# Nanobody design against the ribonuclease P protein component

A lone histidine sits on a strand of the ribonuclease P protein component from Pseudomonadota, at a site that also offers hydrophobic side chains, serines and charges of both signs. The binder here is a 120-residue nanobody. All structures and outcomes below are computer predictions, unconfirmed by experiment.

Target sequence: MVISKKIYHSSYSSIFFDDDSPDLKLKIVVKKKDYSLAVQRNKIKRWIREIFNKNLLNNGYVVVVRSGFLETGFKNISSDFQTALDNFVKGR

Starting nanobody: QVQLQESGGGLVQPGGSLRLSCAASGSIDDIVYNGWYRQAPGKQREQVATIIGDSYTGYADSVKGRFTISRDNAKNTVYLQMNSLKPEDTAVYYCNALVYIGRGSSTDSWGQGTQVTVSS

Modelled complex:
Amino acid sequence: MVISKKIYHSSYSSIFFDDDSPDLKLKIVVKKKDYSLAVQRNKIKRWIREIFNKNLLNNGYVVVVRSGFLETGFKNISSDFQTALDNFVKGR
Amino acid sequence: QVQLQESGGGLVQPGGSLRLSCAASGSIDDIVYNGWYRQAPGKQREQVATIIGDSYTGYADSVKGRFTISRDNAKNTVYLQMNSLKPEDTAVYYCNALVYIGRGSSTDSWGQGTQVTVSS
Repeated sequence: MVISKKIYHSSYSSIFFDDDSPDLKLKIVVKKKDYSLAVQRNKIKRWIREIFNKNLLNNGYVVVVRSGFLETGFKNISSDFQTALDNFVKGR
Repeated sequence: QVQLQESGGGLVQPGGSLRLSCAASGSIDDIVYNGWYRQAPGKQREQVATIIGDSYTGYADSVKGRFTISRDNAKNTVYLQMNSLKPEDTAVYYCNALVYIGRGSSTDSWGQGTQVTVSS
């Protein structure tokens, strides 16, 4: 029985899959200590939703964001996330 | 380096309660994930309870309603409150943490384990 799986971990973000989540929808954690401006946090959420929508993924995923996310850039993040998500989906 | 130290295990009668603690020490920038796992003799290690970030908790079906995971960020300590204990909860309980330690580095650390024995 697996409650959650660690899918991806880097200096700027982590992704988990949580089988036991009652919400079922994609969750995005961006703390004010890492990004104090609401516009920054909203931009981060838009980038992550775009990546997950492109992969037809939503329910069960939790993405935790750290400082350095925006500086890494959408292209690099999308590539990193894609590799991890592909590996996880194939292994299911 | 991050070290995890479990405590709070012991011998308890069925229906009793225990509170396990796991204190993290060392170079800690942020704790992303904590998990409590357990391993009974002759069985594979299994997840019992998890907390992602500060608030996304999950539980194995066998412990739902009886066990509660929580974290005190000021103390870098995660807890497992175990109520209504049953003999099948007998196992070594392990703490796991995924920790950012600064400068882009991280570690996936494990404690040494603490024995919980539920027996008449």

Numbering is sequential along each chain and follows no antibody scheme. At the start, the nanobody's CDR3 lies against that histidine, target H9. CDR1 and CDR2 cover target F16 and neighboring valines, while their aspartates pair with target K31, K33 and R66. Each step mutates the template, meaning the best nanobody so far, and is compared with it.

## 1. R103G

The R103G variant's predicted engagement with the target fades sharply, and no reliable pose emerges. Binder R103, in CDR3, makes no lasting target contact, so contacts do not explain this. The mutation creates a run of glycines, which may leave the loop too flexible. The template keeps R103.

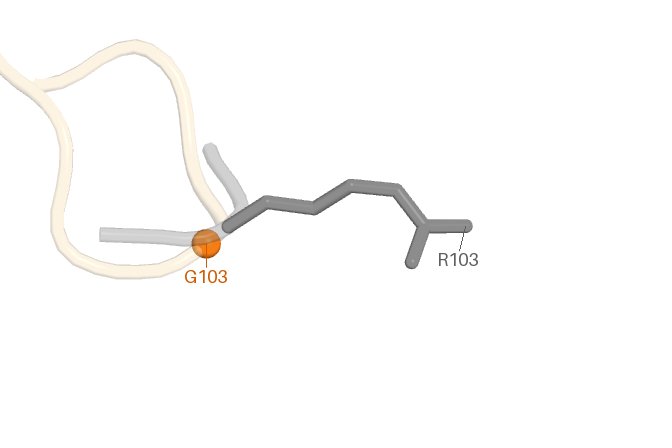
R103G overlaid on the earlier pose, with the old side chain gray, the new one orange and no target residue (blue in later close-ups) near enough to draw. These views use one predicted model apiece and draw its polar contacts as dashes; the text follows the consensus of the predictions, so the two can differ.

## 2. D30Q and Y100I

D30Q with Y100I probably makes a worse binder. In CDR1, neutral glutamine gives up the aspartate's salt bridges to target K31, K33 and R66. In CDR3, isoleucine still touches target H9 but loses the tyrosine's other contacts, including hydrogen bonds to target S14 and the backbone of S10 and S13. The pose shifts, either mutation could be responsible, and neither is kept.

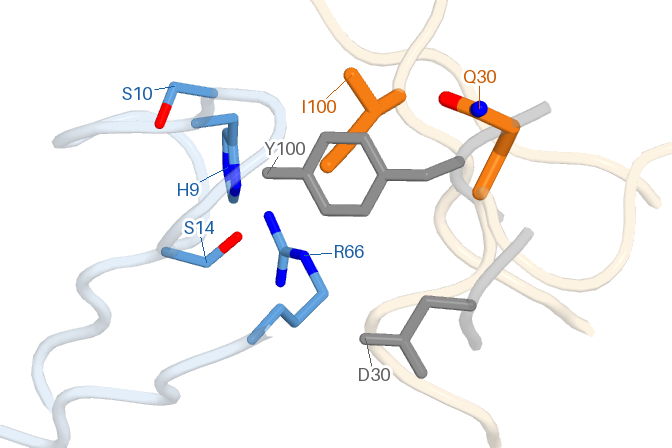
Y100I and D30Q with target H9, S10, S14 and R66, the old binder overlaid on the new pose.

## 3. Y56H, Y59G and S106L

The sequence containing Y56H, Y59G and S106L is predicted to bind much more loosely, with no dependable placement. In the template, CDR2's Y56 rests on target K27, V29 and V62, and Y59 hydrogen-bonds through its backbone to target D20. CDR3's S106 hydrogen-bonds to target H9. Losing the tyrosine rings may cost packing, but the effects cannot be separated. The template stands.

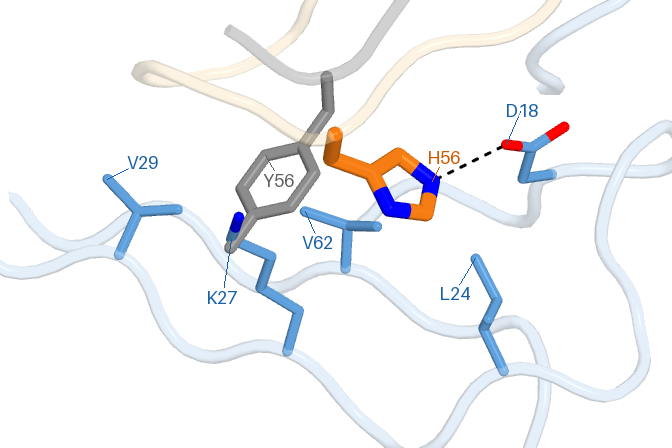
Y56H beside target D18, L24, K27, V29 and V62.

## 4. Y33I, G58L and Y100N

Together, Y33I, G58L and Y100N are a large predicted loss for binding, and the pose becomes uncertain. The variant removes CDR1's ring from target K6 and F16, shortens the CDR3 residue that reaches the target's serines, and adds bulk in CDR2 where glycine only grazes target I3 and D20. Any of these could matter, and all are dropped.

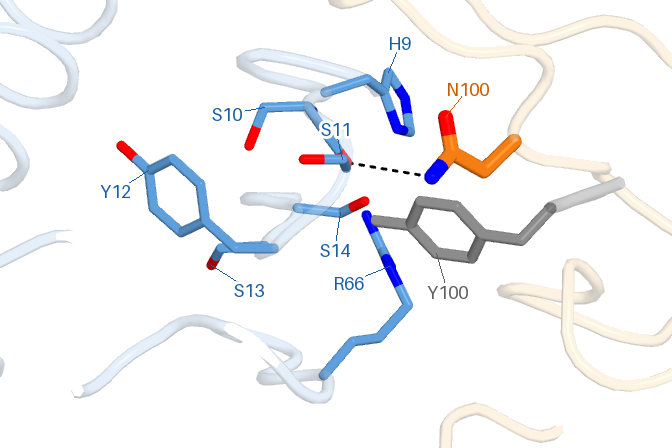
Y100N beside target H9, the S10 to S14 stretch and R66.

## 5. D30Q and N96L

With D30Q and N96L, modelled engagement with the target weakens. Position 30 again loses its salt bridges, and leucine in CDR3 cannot make the asparagine's hydrogen bond to target K6. The pose shifts, and binder D29 trades target R66 for K33. Both D30Q variants also lose packing from binder V32 and Y33, suggesting that the aspartate helps hold CDR1 in place, though it is never changed alone. The template is unchanged.

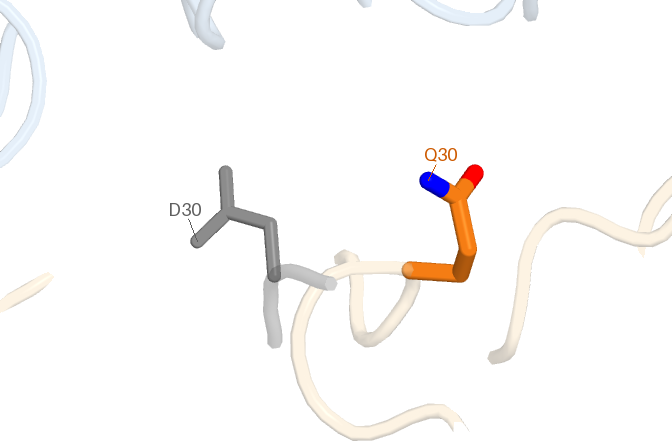
D30Q, the old binder overlaid on the new pose, with no target residue near enough to draw.

## 6. Y33F, I52L and Y100H

Combining Y33F, I52L and Y100H probably gives a far worse binder, which the prediction cannot place with confidence. The swaps are chemically mild: position 33 loses a hydroxyl, CDR2's position 52 changes its branching over target F16 and V62, and position 100 gets a shorter ring. The fit may depend on exact shape and reach at one or more of them. None is retained.

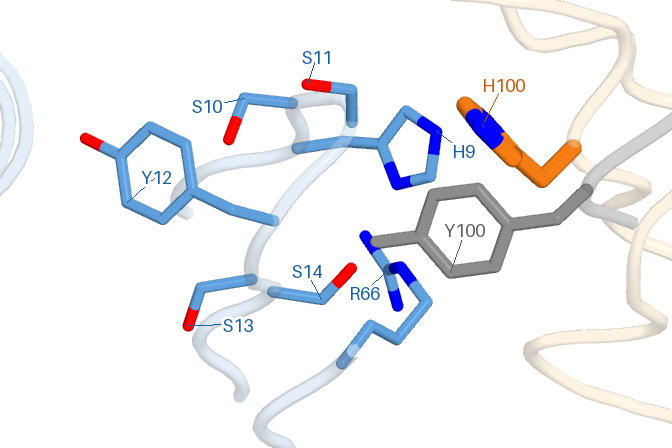
Y100H beside target H9, the S10 to S14 stretch and R66.

## 7. G58S

The sequence containing G58S is predicted to bind more tightly. Glycine at this CDR2 position only brushes target I3 and D20, whereas serine hydrogen-bonds to target D18. Nearby, binder T50 gains packing and a hydrogen bond with target S4. A small hydroxyl seems well suited to meeting the carboxylate without crowding it. This variant becomes the template.

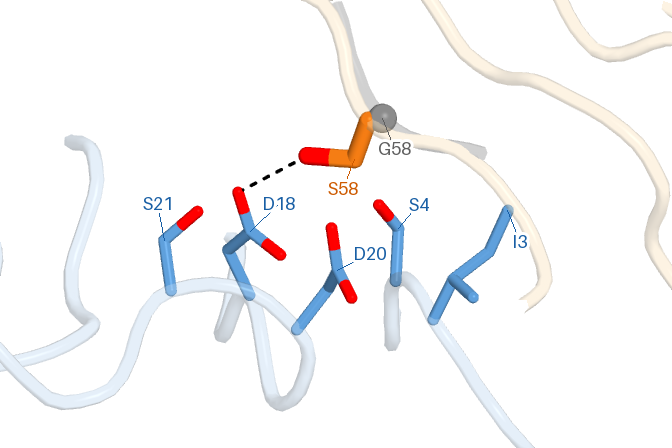
G58S with target I3, S4, D18, D20 and S21.

## 8. S106I

S106I is binding-neutral in the prediction. Isoleucine keeps the serine's packing against target H9 but cannot hydrogen-bond to it, and binder Y100 loses its own contact with that histidine. A larger nonpolar surface may roughly offset these losses. The template keeps serine.

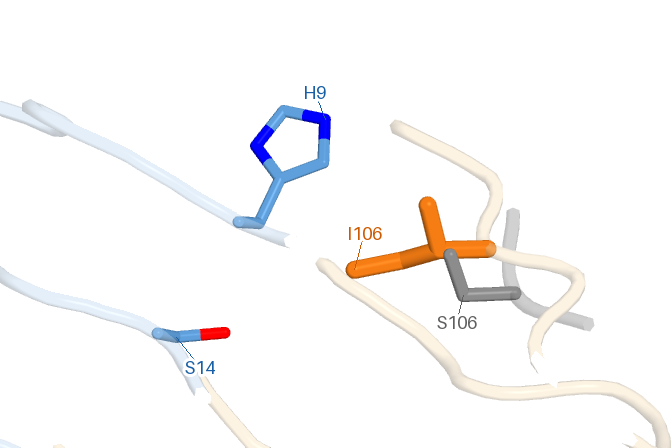
S106I with target H9 and S14.

## 9. S55D

The S55D variant's computed engagement remains about steady. Neither serine nor aspartate at this CDR2 position holds a contact with the target, so the added charge has no partner despite the site's many lysines. The mutation is not adopted.

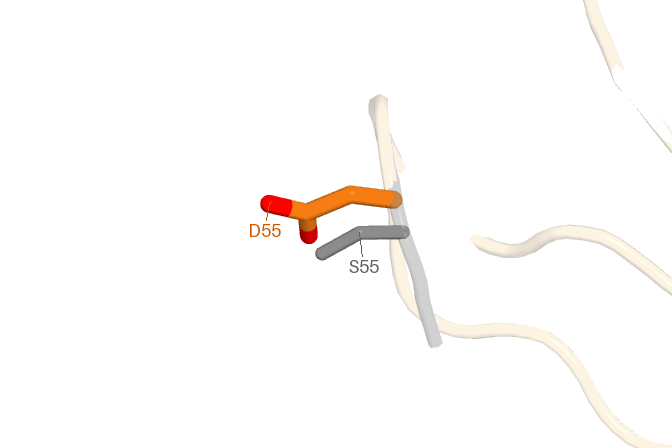
S55D, with no target residue near enough to draw.

## 10. V32H, Y100D and G104Q

V32H, Y100D and G104Q together probably make a much worse binder. In CDR1, histidine abandons the valine's packing on target F16 and V64 for hydrogen bonds to S14 and R66. D100 forms a salt bridge with target R66, while binder D29 loses its own. Q104, in CDR3, leans on target S11. The new polar contacts apparently cannot replace the valine's packing and the tyrosine's hydrogen bonds, and the template stands.

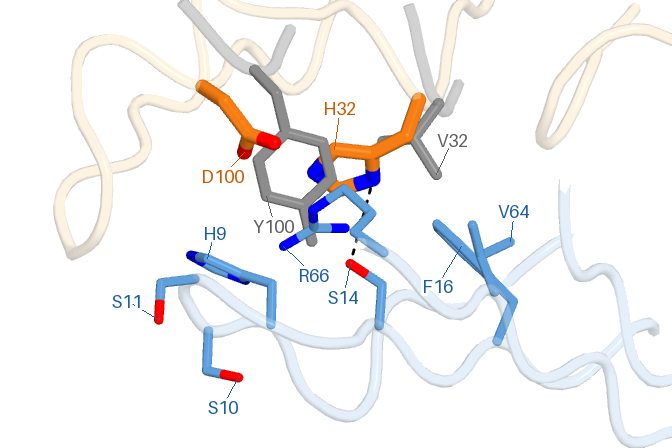
Y100D and V32H with target H9, S10, S11, S14, F16, V64 and R66.

## 11. I52Y and G104N

The sequence containing I52Y and G104N is expected to bind far more loosely. Tyrosine keeps the isoleucine's contacts with target F16 and V62, reaches V64 and hydrogen-bonds to D18. Asparagine touches target S10 and bonds to the backbone of S11. However, the pose shifts, breaking the salt bridges from binder D29 to target R66 and from binder D30 to target K33. Extra bulk at either position may displace the nanobody, and both mutations are discarded.

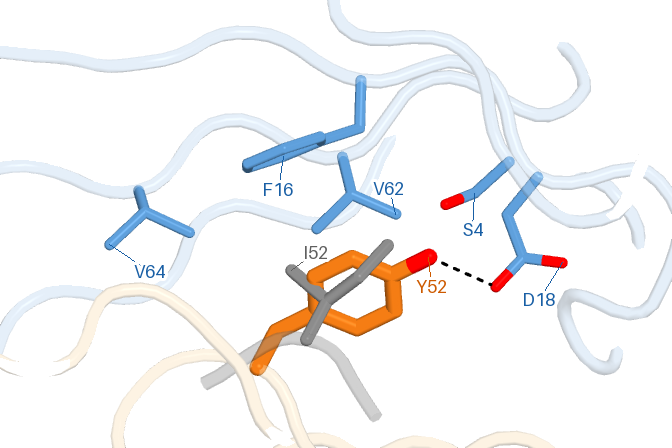
I52Y with target S4, F16, D18, V62 and V64.

## 12. Y56E

Y56E is a large predicted loss for binding and leaves no trustworthy pose. In this template the tyrosine lies against target D18, L24, K27 and V62. Glutamate could in principle pair with the lysine, but it lacks the ring's broad surface and brings charge toward an aspartate and hydrophobic side chains. This single mutation suggests that the ring's packing matters, and Y56 stays.

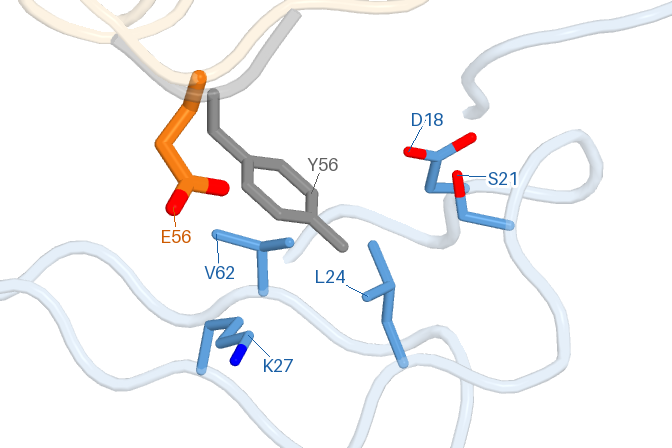
Y56E overlaid on the earlier pose, with target D18, S21, L24, K27 and V62.

## 13. I101L, G102P and S106I

With I101L, G102P and S106I, predicted engagement strengthens. CDR3 positions 101 and 102 hold no target contact before or after, and I106 rests on target H9 as in step 8, where it is neutral alone. The contacts thus offer no clear explanation. Proline may stiffen the loop in a useful shape, but it is not tested separately. All three mutations enter the template.

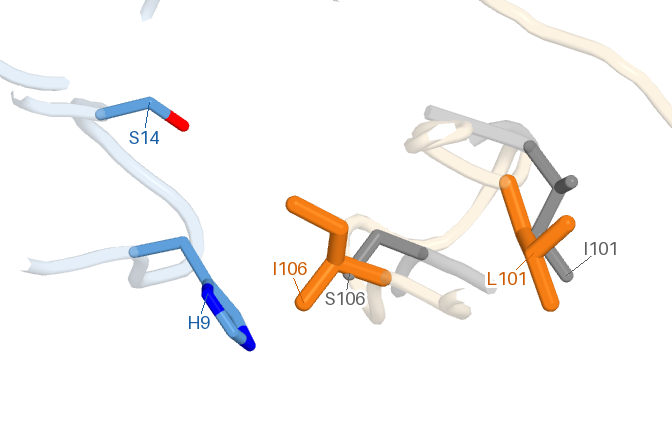
S106I and I101L with target H9 and S14.

## 14. I106Y and T107D

I106Y with T107D probably makes a better binder. Tyrosine takes over the packing on target H9, and its flat ring may suit the histidine better than a branched chain does. Neighboring position 107 stays out of contact, and binder L98 loses its touch on target F16. Although the credit cannot be assigned to either mutation, both are carried forward.

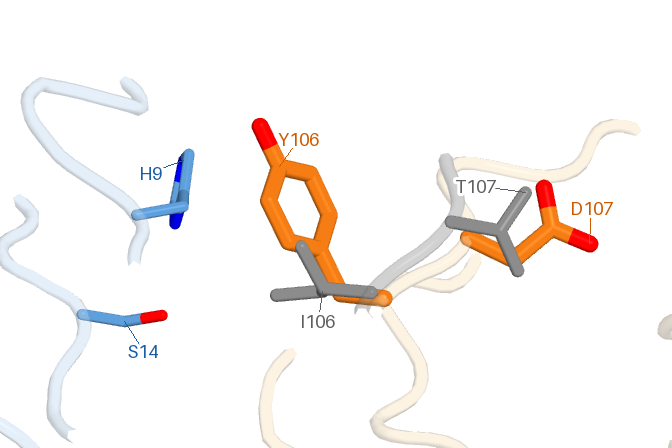
I106Y and T107D with target H9 and S14.

## 15. S58G and Y106S

The sequence containing S58G and Y106S, both returns to starting residues, is predicted to bind much more loosely. Glycine forfeits the hydrogen bond to target D18 and the packing on D20. Serine restores a hydrogen bond to target H9, and binder L98 and Y100 regain some packing, evidently too little to compensate. The result agrees with step 7, though either reversal may contribute. The template keeps S58 and Y106.

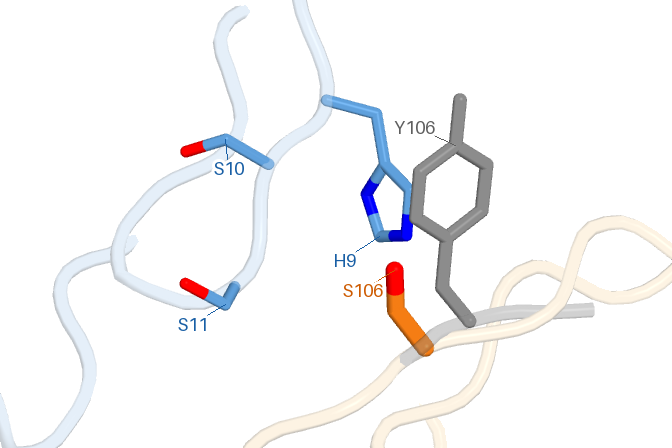
Y106S with target H9, S10 and S11.

## 16. Y106W

Y106W is computed to be roughly binding-neutral. Tryptophan covers target H9, as tyrosine does, and extends to S10. The position appears to have room for a larger ring but to gain little from it, so tyrosine stays.

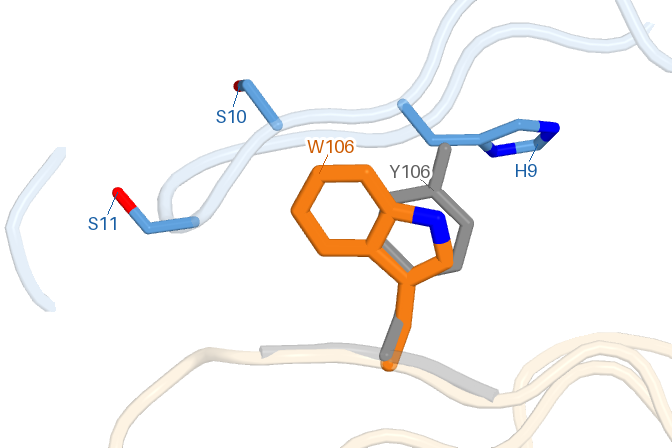
Y106W with target H9, S10 and S11.

## 17. Y33M and Y56R

With Y33M and Y56R, modelled engagement falls steeply and no convincing pose remains. Flexible chains replace the ring on target K6 and F16 and the ring on K27, V29 and V62. Arginine would also bring positive charge near target K27. This fits the picture from Y56E, although Y33M may share the cost. Both are rejected.

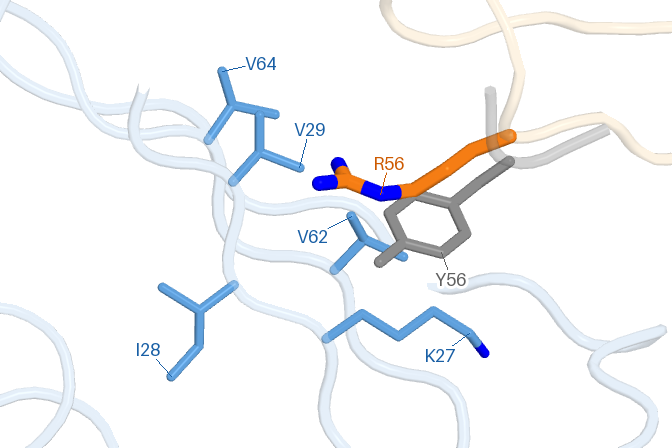
Y56R overlaid on the earlier pose, with target K27, I28, V29, V62 and V64.

## 18. D107V

D107V is probably a neutral change for predicted binding. Neither residue makes a persistent target contact. Tolerance of such different side chains suggests that the gain in step 14 owes more to Y106 than to the aspartate's charge. The template keeps D107.

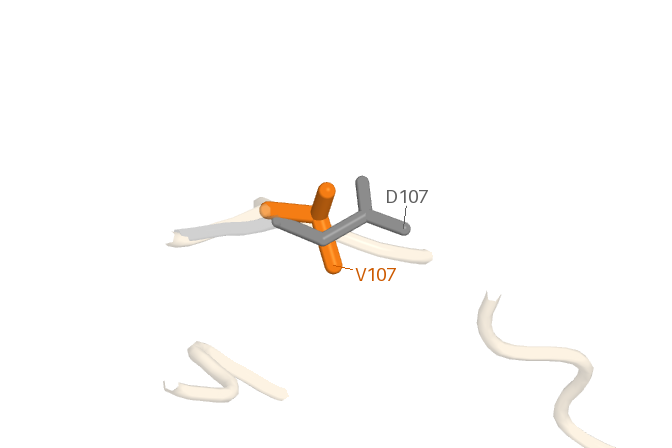
D107V, with no target residue near enough to draw.

## 19. Y33K, Y56R and Y106G

The sequence containing Y33K, Y56R and Y106G is predicted to bind far more loosely, and in a different pose. Binder K33 leaves target K6 and F16 for salt bridges with D18 and D20. R56 lies along target L24 and K27 and bonds to the backbone of K25, while G106 loses target H9 and only skims K6. These tyrosines may jointly set the nanobody's orientation, and the template retains them.

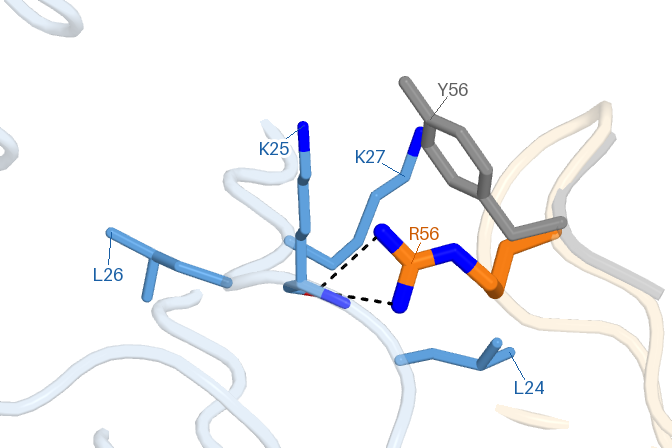
Y56R with target L24, K25, L26 and K27, the old binder overlaid on the new pose.

## The resulting design

The best design comes from step 14 and differs from the start by G58S, I101L, G102P, S106Y and T107D. Its predicted binding is far better than the starting nanobody's, and its interface is modelled with confidence.

Final nanobody: QVQLQESGGGLVQPGGSLRLSCAASGSIDDIVYNGWYRQAPGKQREQVATIIGDSYTSYADSVKGRFTISRDNAKNTVYLQMNSLKPEDTAVYYCNALVYLPRGSYDDSWGQGTQVTVSS

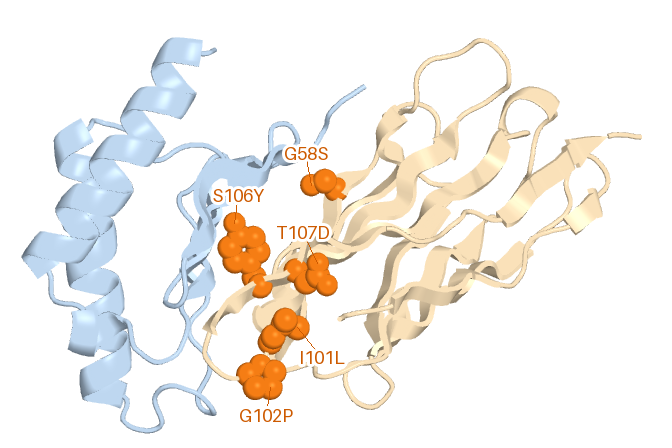
The final complex, with the target pale blue, the binder pale orange and side chains that differ from the start as orange spheres.

## What the predictions favor

The predictions favor aromatic and compact nonpolar side chains across the target's strands. Binder Y56, on target K27, V29 and V62, has the most direct support. Binder Y33 covers target K6 and F16, V32 meets V64, and I52 meets F16 and V62. Binder Y100 combines packing with hydrogen bonds along the target's serine-rich turn. These last four are changed only in combinations, so their individual importance is less certain. Against target H9, tyrosine and tryptophan serve about equally at binder position 106.

Around this packing, the favored design places a serine at position 58 for target D18. Binder aspartates 29, 30, 54 and 108 pair with target R66, K31 and K6, and N96 also bonds to K6. The framework adds Q47 against the target's N-terminal backbone and K64 against target D20.

The changes to avoid are charged replacements for Y56, loss of the other interface tyrosines or D30, and glycine at 103, even though that position makes no steady contact. Added bulk at 52 and 104 is also suspect. Positions 55 and 107 tolerate the single swaps tried, and new contacts elsewhere bring no predicted benefit when they come at the expense of the established pose.